On one face of phenylalanine--tRNA ligase, a leucine sits near the end of a helix, a greasy side chain right beside a charged arginine. The nanobody in this design run started out with both its CDR1 and CDR3 loops resting against that leucine.

The target sequence: MKRTTKEKDKPLSKYPAVINDISFWLPSENYTENDFYDLVRTIGGDLVEKVDLIDKFEHPKTHKTSHCYRITYRHMERTLSQSEVRRVHQAVQEAAVRLLAVEGRF

The starting nanobody, 123 residues long: QVQLVESGGGLVQAGGSLRLSCTASGRTSGILNTAWFRQAPGKERDRVSAIRGRGGRTWYHDSVKGRFTISRDNAKNTVYLQMNSLKPEDTAVYYCAALKLDRENGPSLREYWGQGTQVTVSS

Backbone model:
């Protein structure tokens, strides 16, 4: 039996998302949000559904800027385990510090 | 798996110039960036400059901005640090480091370091 084209709206994942946040202080210069988005896509690949900047804060005395991003991990074809997501997220955290010269908020 | 060798250090008078080289050998695919660090006696190791493996985007510590230039020659697997207008406070052992992404058992980052090259700037 064949389905009509009306039943194929768009491919949406039915598998659960795993949400992880990352916060850091920006370097004084040479940081863009796109640098971080590219880094997350490079490391996370198909496991990353989206990355949202959810908070910005500028310290009034030190003039340091902090960003917080929310990374939604979800796969189109399977449920992700917590351990594989933790591994990816830790790699993102490590790479942000080493590649983008950010300072972690922990 | 990756070996990094620094060269180009030495003794130079203040105001002078040196060019450091960091040559990578082995399994160099997947290097995400190469960075120069320096460590002066009694001080912590500090990041001086970095260059991303693709795109060529560069970063400089404020203390060297305008004086140092990082560059890459992909054909030679070599990253350079051109150091101009050197000051005695630039005296340190300079290390290059590479951060490589390995995907075999999920994504993991591996850090490779050279043995360092001494830069001494006399007044």
């Amino acid at each position: 039996m064949k389905r009509t084209t009306k039943e194929k709206d768009k491919p949406l994942s039915k598998y659960p998302a795993v949400i992880n946040d990352i916060s850091f202080w920006l370097p004084s210069e040479n940081y863009t949000e796109n640098d971080f988005y590219d880094l997350v896509r490079t490391i996370g690949g198909d496991l990353v559904e989206k990355v949202d900047l959810i908070d910005k804060f500028e310290h009034p005395k030190t003039h340091k800027t902090s960003h917080c991003y929310r990374i939604t991990y979800r796969h189109m074809e399977r449920t992700l385990s917590q351990s594989e997501v933790r591994r990816v997220h830790q790699a993102v955290q490590e790479a942000a510090v080493r590649l983008l010269a950010v300072e972690g908020r922990f | 798996q990756v070996q990094l060798v620094e060269s180009g250090g030495g003794l130079v008078q203040a105001g002078g110039s040196l060019r450091l080289s960091c040559t990578a050998s082995g399994r160099t695919s997947g290097i995400l960036n190469t960075a120069w660090f320096r460590q002066a006696p009694g001080k912590e190791r500090d990041r001086v400059s970095a260059i991303r493996g693709r795109g060529g985007r560069t970063w400089y510590h404020d203390s060297v901005k305008g004086r140092f230039t990082i560059s890459r020659d992909n054909a030679k697997n070599t990253v350079y640090l051109q150091m101009n207008s050197l000051k005695p406070e630039d005296t340190a052992v300079y290390y290059c480091a590479a951060l490589k992404l390995d995907r075999e058992n999920g994504p993991s980052l591996r850090e490779y370091w050279g043995q360092g090259t001494q830069v001494t700037v006399s007044s």

Every structure and every change in binding described here was computed, and none was checked by experiment. Residues are numbered sequentially along each chain, without an antibody numbering scheme.

The leucine is target L99, and it touched the binder's L32, N33 and, confusingly, the binder's own L99. Nearby, binder R52 and R57 formed salt bridges with target D35, and binder E111 paired with target R98. At each step, a script chose mutations and applied them to the best design so far.

## Step 1: L32A, T58N, E111D

The prediction for L32A, T58N and E111D was a large setback. Binder L32 had leaned on target L99, while T58 only grazed target N30. The variant could not be placed reliably, but alanine offers less greasy surface, and aspartate may be too short to keep E111's salt bridge to target R98.

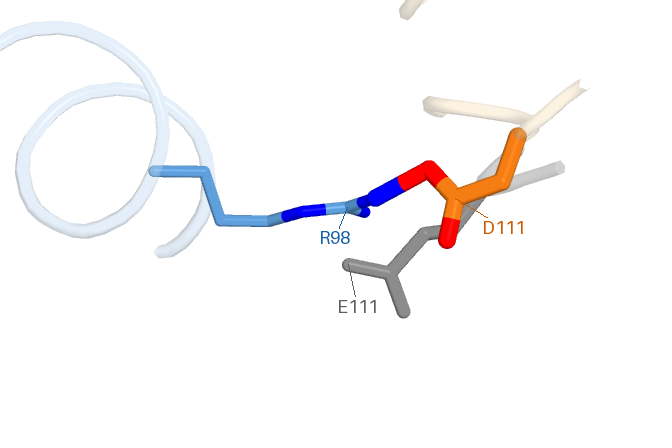
E111D beside target R98, with the old side chain in gray, the new one in orange and the target in blue. Dashes in these pictures mark polar contacts in a single prediction; the text goes by what most predictions agree on, which may be fewer bonds.

## Step 2: L32M, L109T

L32M with L109T sharply weakened predicted affinity and left the binding position uncertain. In CDR3, L109 had lain against target helix residues E94 and A95. Threonine puts a hydroxyl into that packing, a plausible cost, though the flexible methionine in CDR1 could also be responsible.

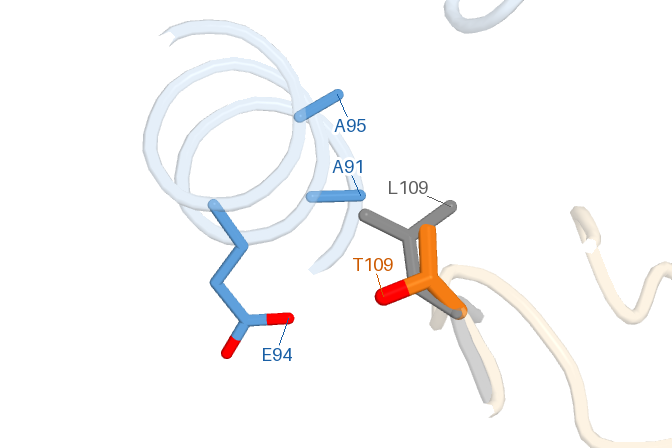
L109T overlaid on the earlier pose, near target A91, E94 and A95.

## Step 3: L32N, E111D

The L32N and E111D variant was expected to lose much of its affinity, and no dependable complex emerged. As in step 1, the binder's contacts with target L99 and R98 were altered together. Polar asparagine seems a poor partner for leucine, but its effect cannot be separated from the shorter acid's.

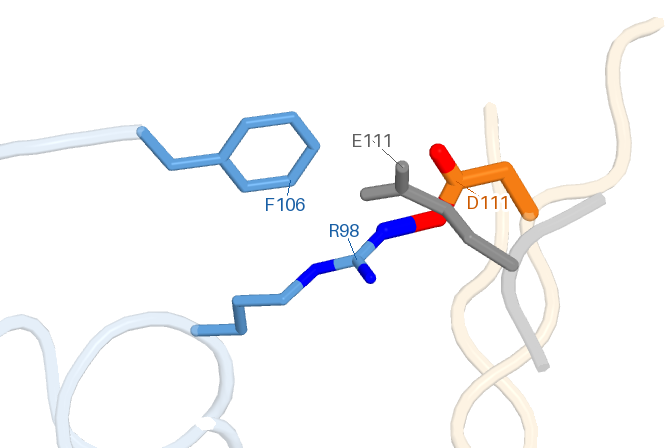
E111D with target R98 and F106.

## Step 4: R52L, R103M

Our model estimated that R52L and R103M diminished binding, without settling on a structure. In CDR2, R52 had paired with target D35, and in CDR3, R103 had hydrogen-bonded to the backbone of target T42. Neither replacement side chain can make those bonds, which may explain the loss.

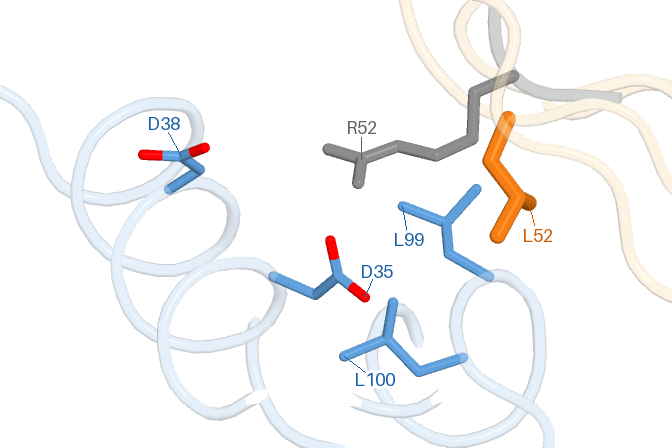
R52L overlaid on the earlier pose, among target D35, D38, L99 and L100.

## Step 5: L99P, N105L

For L99P and N105L, the computed result was a major setback. Binder L99 had nestled against target R98 and L99, whereas N105 only brushed target R87. Proline constrains the backbone and might have distorted CDR3, though the structure was too uncertain to tell.

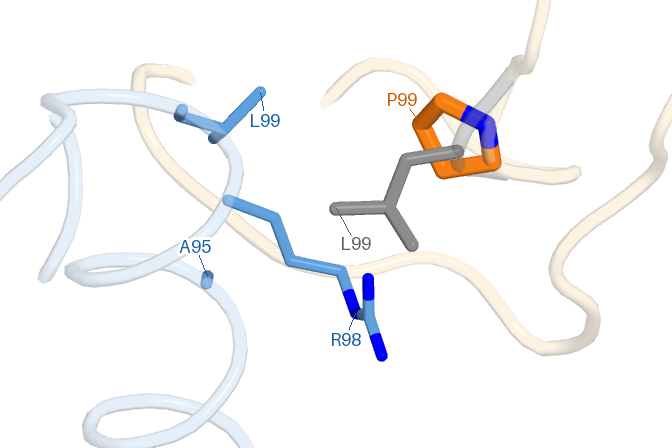
Binder L99P overlaid on the earlier pose, with target A95, R98 and L99.

## Step 6: R57Y, L101V

R57Y with L101V left predicted affinity about where it was. Tyrosine rested on target N30, giving up arginine's hydrogen bond to that backbone and its salt bridge with target D35. In CDR3, valine kept leucine's contact with target I43 but not T42.

Binder K65 also lost its salt bridge to target E29. New packing may have compensated, since binder L32 reached target T42 and I43, and binder P107 met target R87. The starting nanobody remained the best design so far.

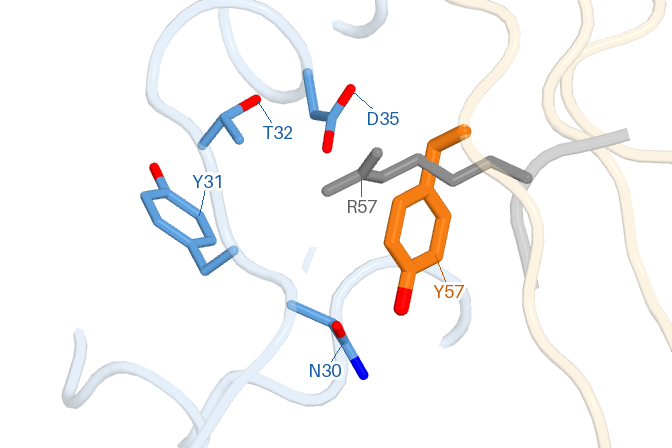
R57Y beside target N30, Y31, T32 and D35.

## Step 7: L99Y, R103H

The L99Y and R103H variant was predicted to bind far more weakly, with no clear placement. Tyrosine may be too bulky for leucine's spot against target R98 and L99, and histidine may not reach the target T42 backbone as arginine had.

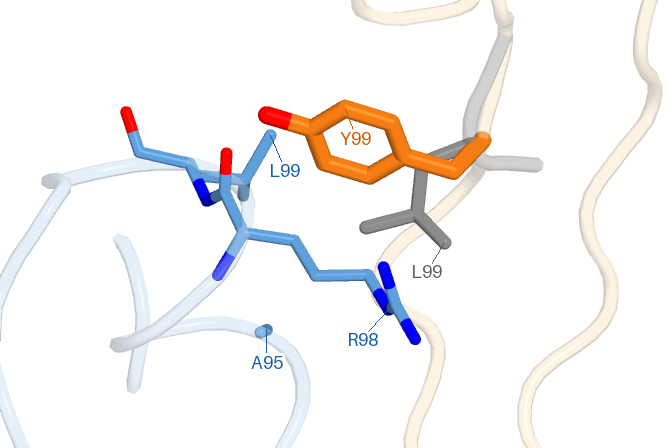
Binder L99Y overlaid on the earlier pose, near target A95, R98 and L99.

## Step 8: N33K, L99M, R103E

By the model's estimate, N33K, L99M and R103E greatly diminished binding. Binder N33 and L99 had both touched target L99, so longer side chains might have crowded it. Glutamate also cannot donate arginine's hydrogen bond to target T42. Without a trustworthy structure, these remain guesses.

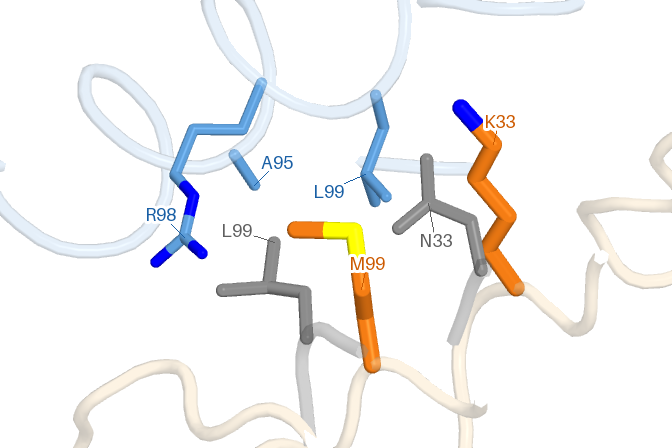
Binder L99M and N33K around target A95, R98 and L99.

## Step 9: L99W, L101Y

L99W and L101Y amounted to another large predicted setback, with the complex unresolved. Binder L99 had fitted against target R98 and L99, and binder L101 against target T42 and I43. Large, rigid rings may not fit where these leucines did.

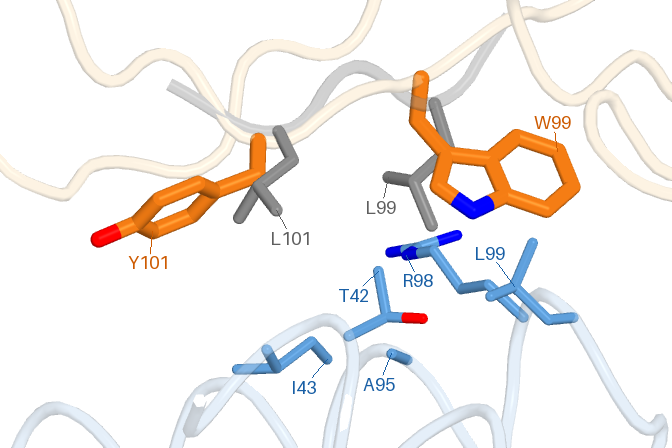
Binder L101Y and L99W overlaid on the earlier pose, with target T42, I43, A95, R98 and L99.

## Step 10: R57K, L99Y, P107L

Together, R57K, L99Y and P107L severely weakened computed affinity and gave no convincing placement. Lysine kept the charge that had paired with target D35. Likelier suspects were the bulky tyrosine and the loss of binder P107, which had sat on target I43 and V88 and may have stiffened CDR3.

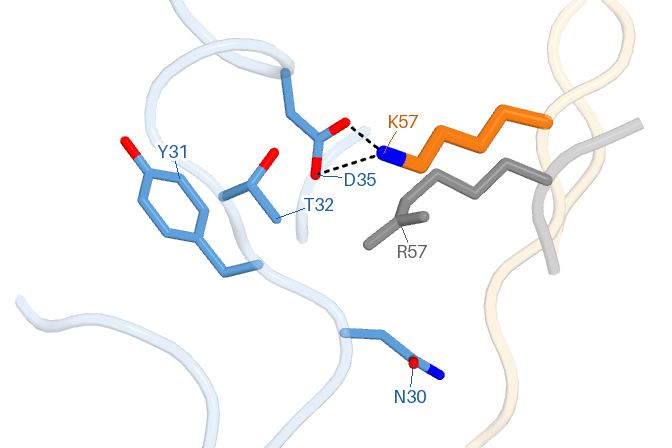
R57K near target N30, Y31, T32 and D35.

## Step 11: N33G, G55N

The N33G and G55N variant gained predicted affinity and became the best design so far. Binder N33 had pressed against target L99, which glycine only skimmed. Position 55 in CDR2 had no lasting target contact before or after.

Binder R57 lost its hydrogen bond to target N30, and E111 its packing against target R98, so the contacts do not explain the gain. Perhaps glycine relieved crowding or strain in CDR1.

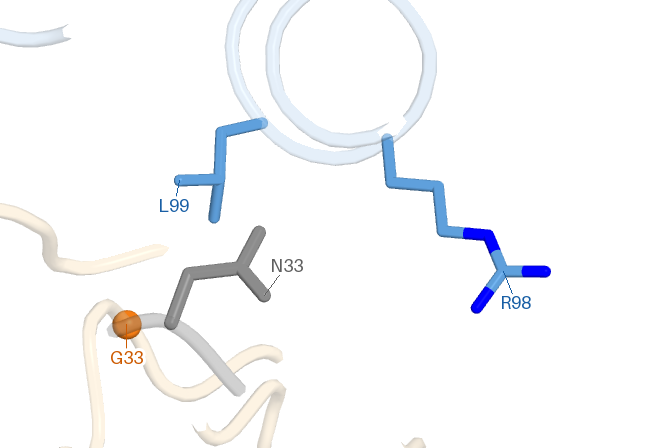
N33G beside target R98 and L99.

## Step 12: R57N, L99I, G106T

The model indicated that R57N, L99I and G106T reduced binding. Isoleucine kept leucine's contacts with target R98 and L99, threonine settled against target R87 where glycine had hardly reached, and binder L32 picked up target I43. However, asparagine replaced R57's packing and salt bridge at target D35 with a hydrogen bond, which may have outweighed the added contacts.

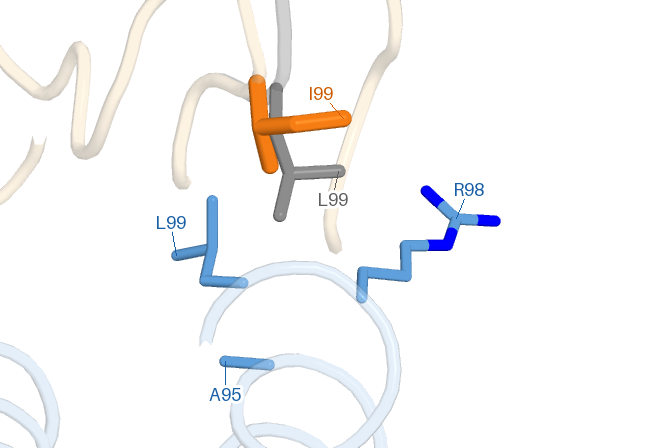
Binder L99I with target A95, R98 and L99.

## Step 13: R52F, S108T

The prediction for R52F and S108T was an improvement, and both were carried forward. Binder R52 had bridged to target D35 and lain against target L99 and L100. Phenylalanine gave up the charge pair and packed against target D35 and L100, while position 108 in CDR3 stayed out of steady contact.

The binder's framework R47 also gained hydrogen bonds to the backbone of target R98 and L99. A flat ring may suit this partly greasy patch better than step 4's leucine, though neither was tested alone.

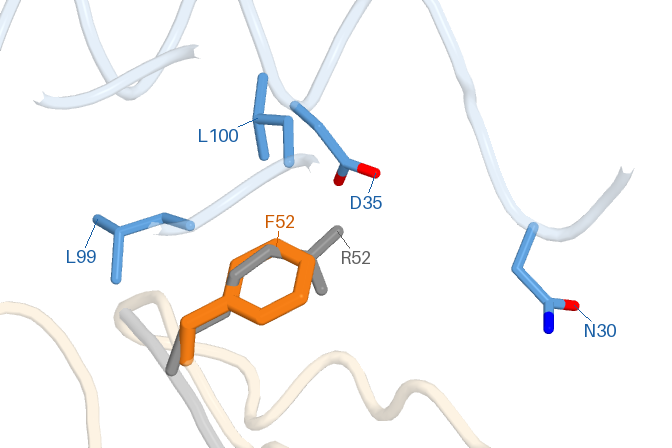
R52F among target N30, D35, L99 and L100.

## Step 14: G53F, D102F, L109V

G53F, D102F and L109V improved modelled affinity, giving a new best design so far. Neither position 53 nor 102 held a steady target contact before or after. Valine kept leucine's packing against target A91 and E94 but let go of A95.

Elsewhere, binder F52 gained target D38 and L39, binder R47 moved its backbone bonding to target V97, and binder L32 left target L99. The new rings may have helped indirectly by reshaping CDR2 and CDR3.

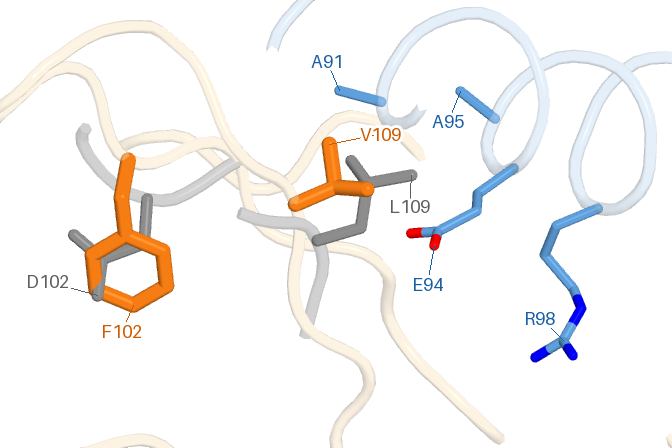
L109V and D102F with target A91, E94, A95 and R98.

## Step 15: R54D, R57N, L99A

The R54D, R57N and L99A variant lost a great deal of predicted affinity. In CDR2, R54 had lightly touched target D38 and T42, and aspartate put a negative charge beside the negative D38. Binder N57 still touched and hydrogen-bonded to target D35, but without a salt bridge.

Alanine gave up most of leucine's packing against target A95 and L99. Binder K65's hydrogen bond to target S28 and V109's contact with target E94 also disappeared. Any of the mutations could have contributed.

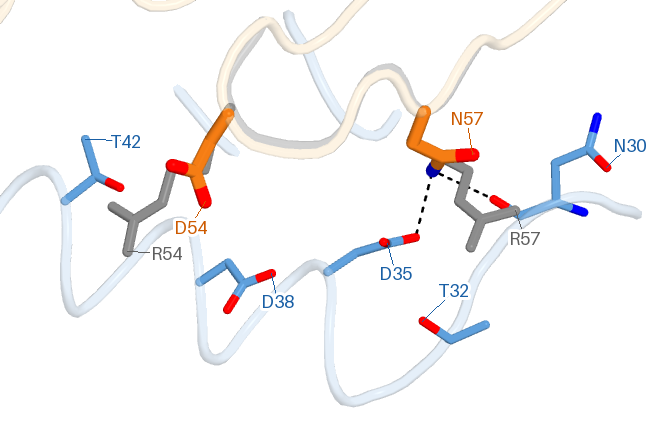
R57N and R54D near target N30, T32, D35, D38 and T42.

## Step 16: L32V, R54K

Our model estimated that L32V and R54K left binding essentially unchanged, and they were not kept. Valine rested on target T42 where leucine had used I43, and lysine remained peripheral, like arginine before it. Binder F52 gained target T42, and binder R57 regained its hydrogen bond to target N30. Both swaps preserved side-chain character, which may be why they were tolerated.

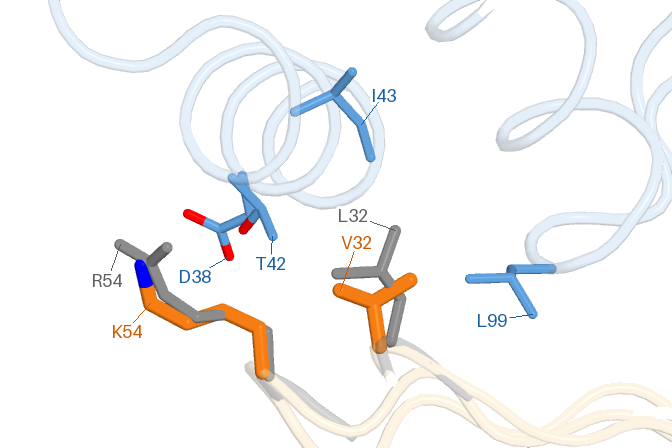
L32V and R54K with target D38, T42, I43 and L99.

## Step 17: G33L, N105V

G33L with N105V came out as a large computed setback. Leucine restored packing against target L99, while valine lost N105's backbone hydrogen bond to target R87. Binder R47 gained a bond to target R98, but CDR2 loosened: F52 lost target D38, N55 its hydrogen bond to target D35, and R57 its packing against target N30. Bulk at position 33 may have nudged that loop away.

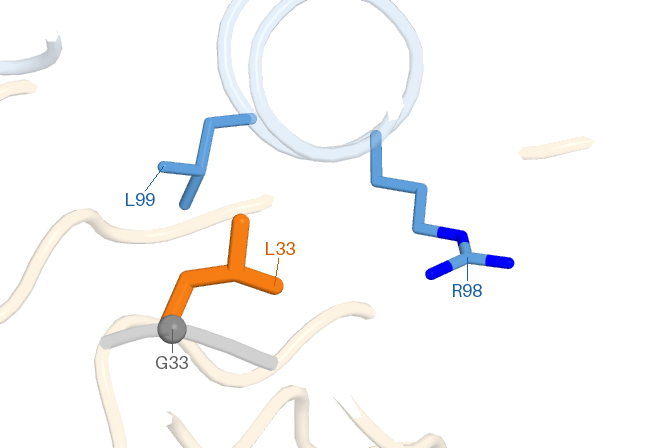
G33L beside target R98 and L99.

## What this target wants

The best design overall came from step 14 and was predicted to bind far better than the start. It carried N33G, R52F, G53F, G55N, D102F, S108T and L109V, and its interface was modelled with confidence.

The final sequence: QVQLVESGGGLVQAGGSLRLSCTASGRTSGILGTAWFRQAPGKERDRVSAIFFRNGRTWYHDSVKGRFTISRDNAKNTVYLQMNSLKPEDTAVYYCAALKLFRENGPTVREYWGQGTQVTVSS

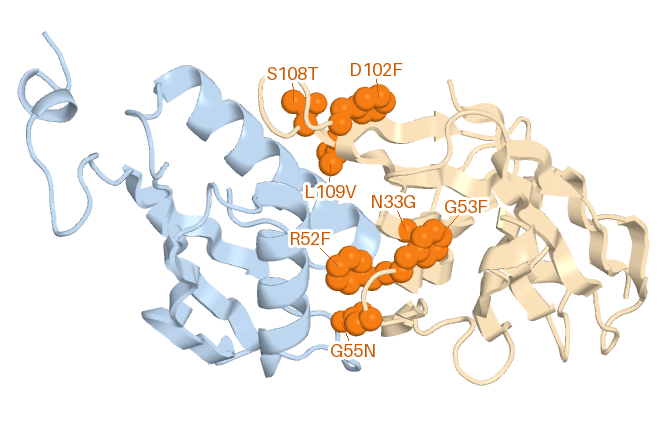
The final complex, with the target in pale blue, the binder in pale orange and side chains that differ from the start as orange spheres.

Mutations always came in groups, so preferences at single positions are inferences. The predictions favor well-fitted hydrophobic side chains over the target's helices: binder F52 against target L39, L99 and L100, binder L99 against target A95 and L99, and binder V109 against target A91 and E94. Binder L32, L101 and P107 cover target I43.

Around that core, they favor polar partners: binder N55 and R57 for target D35, binder E111 for target R98, and binder R103 for the backbone of target T42 and I43. The charge at 57 looks negotiable, since a variant with tyrosine there held level. Glycine appears to suit binder position 33.

The changes to avoid, on these predictions, are bulk at binder position 33, an acid beside target D38, and polar side chains at binder positions 32 or 109. The most consistent warning concerns the binder's own L99: every variant that replaced it was predicted to bind more weakly.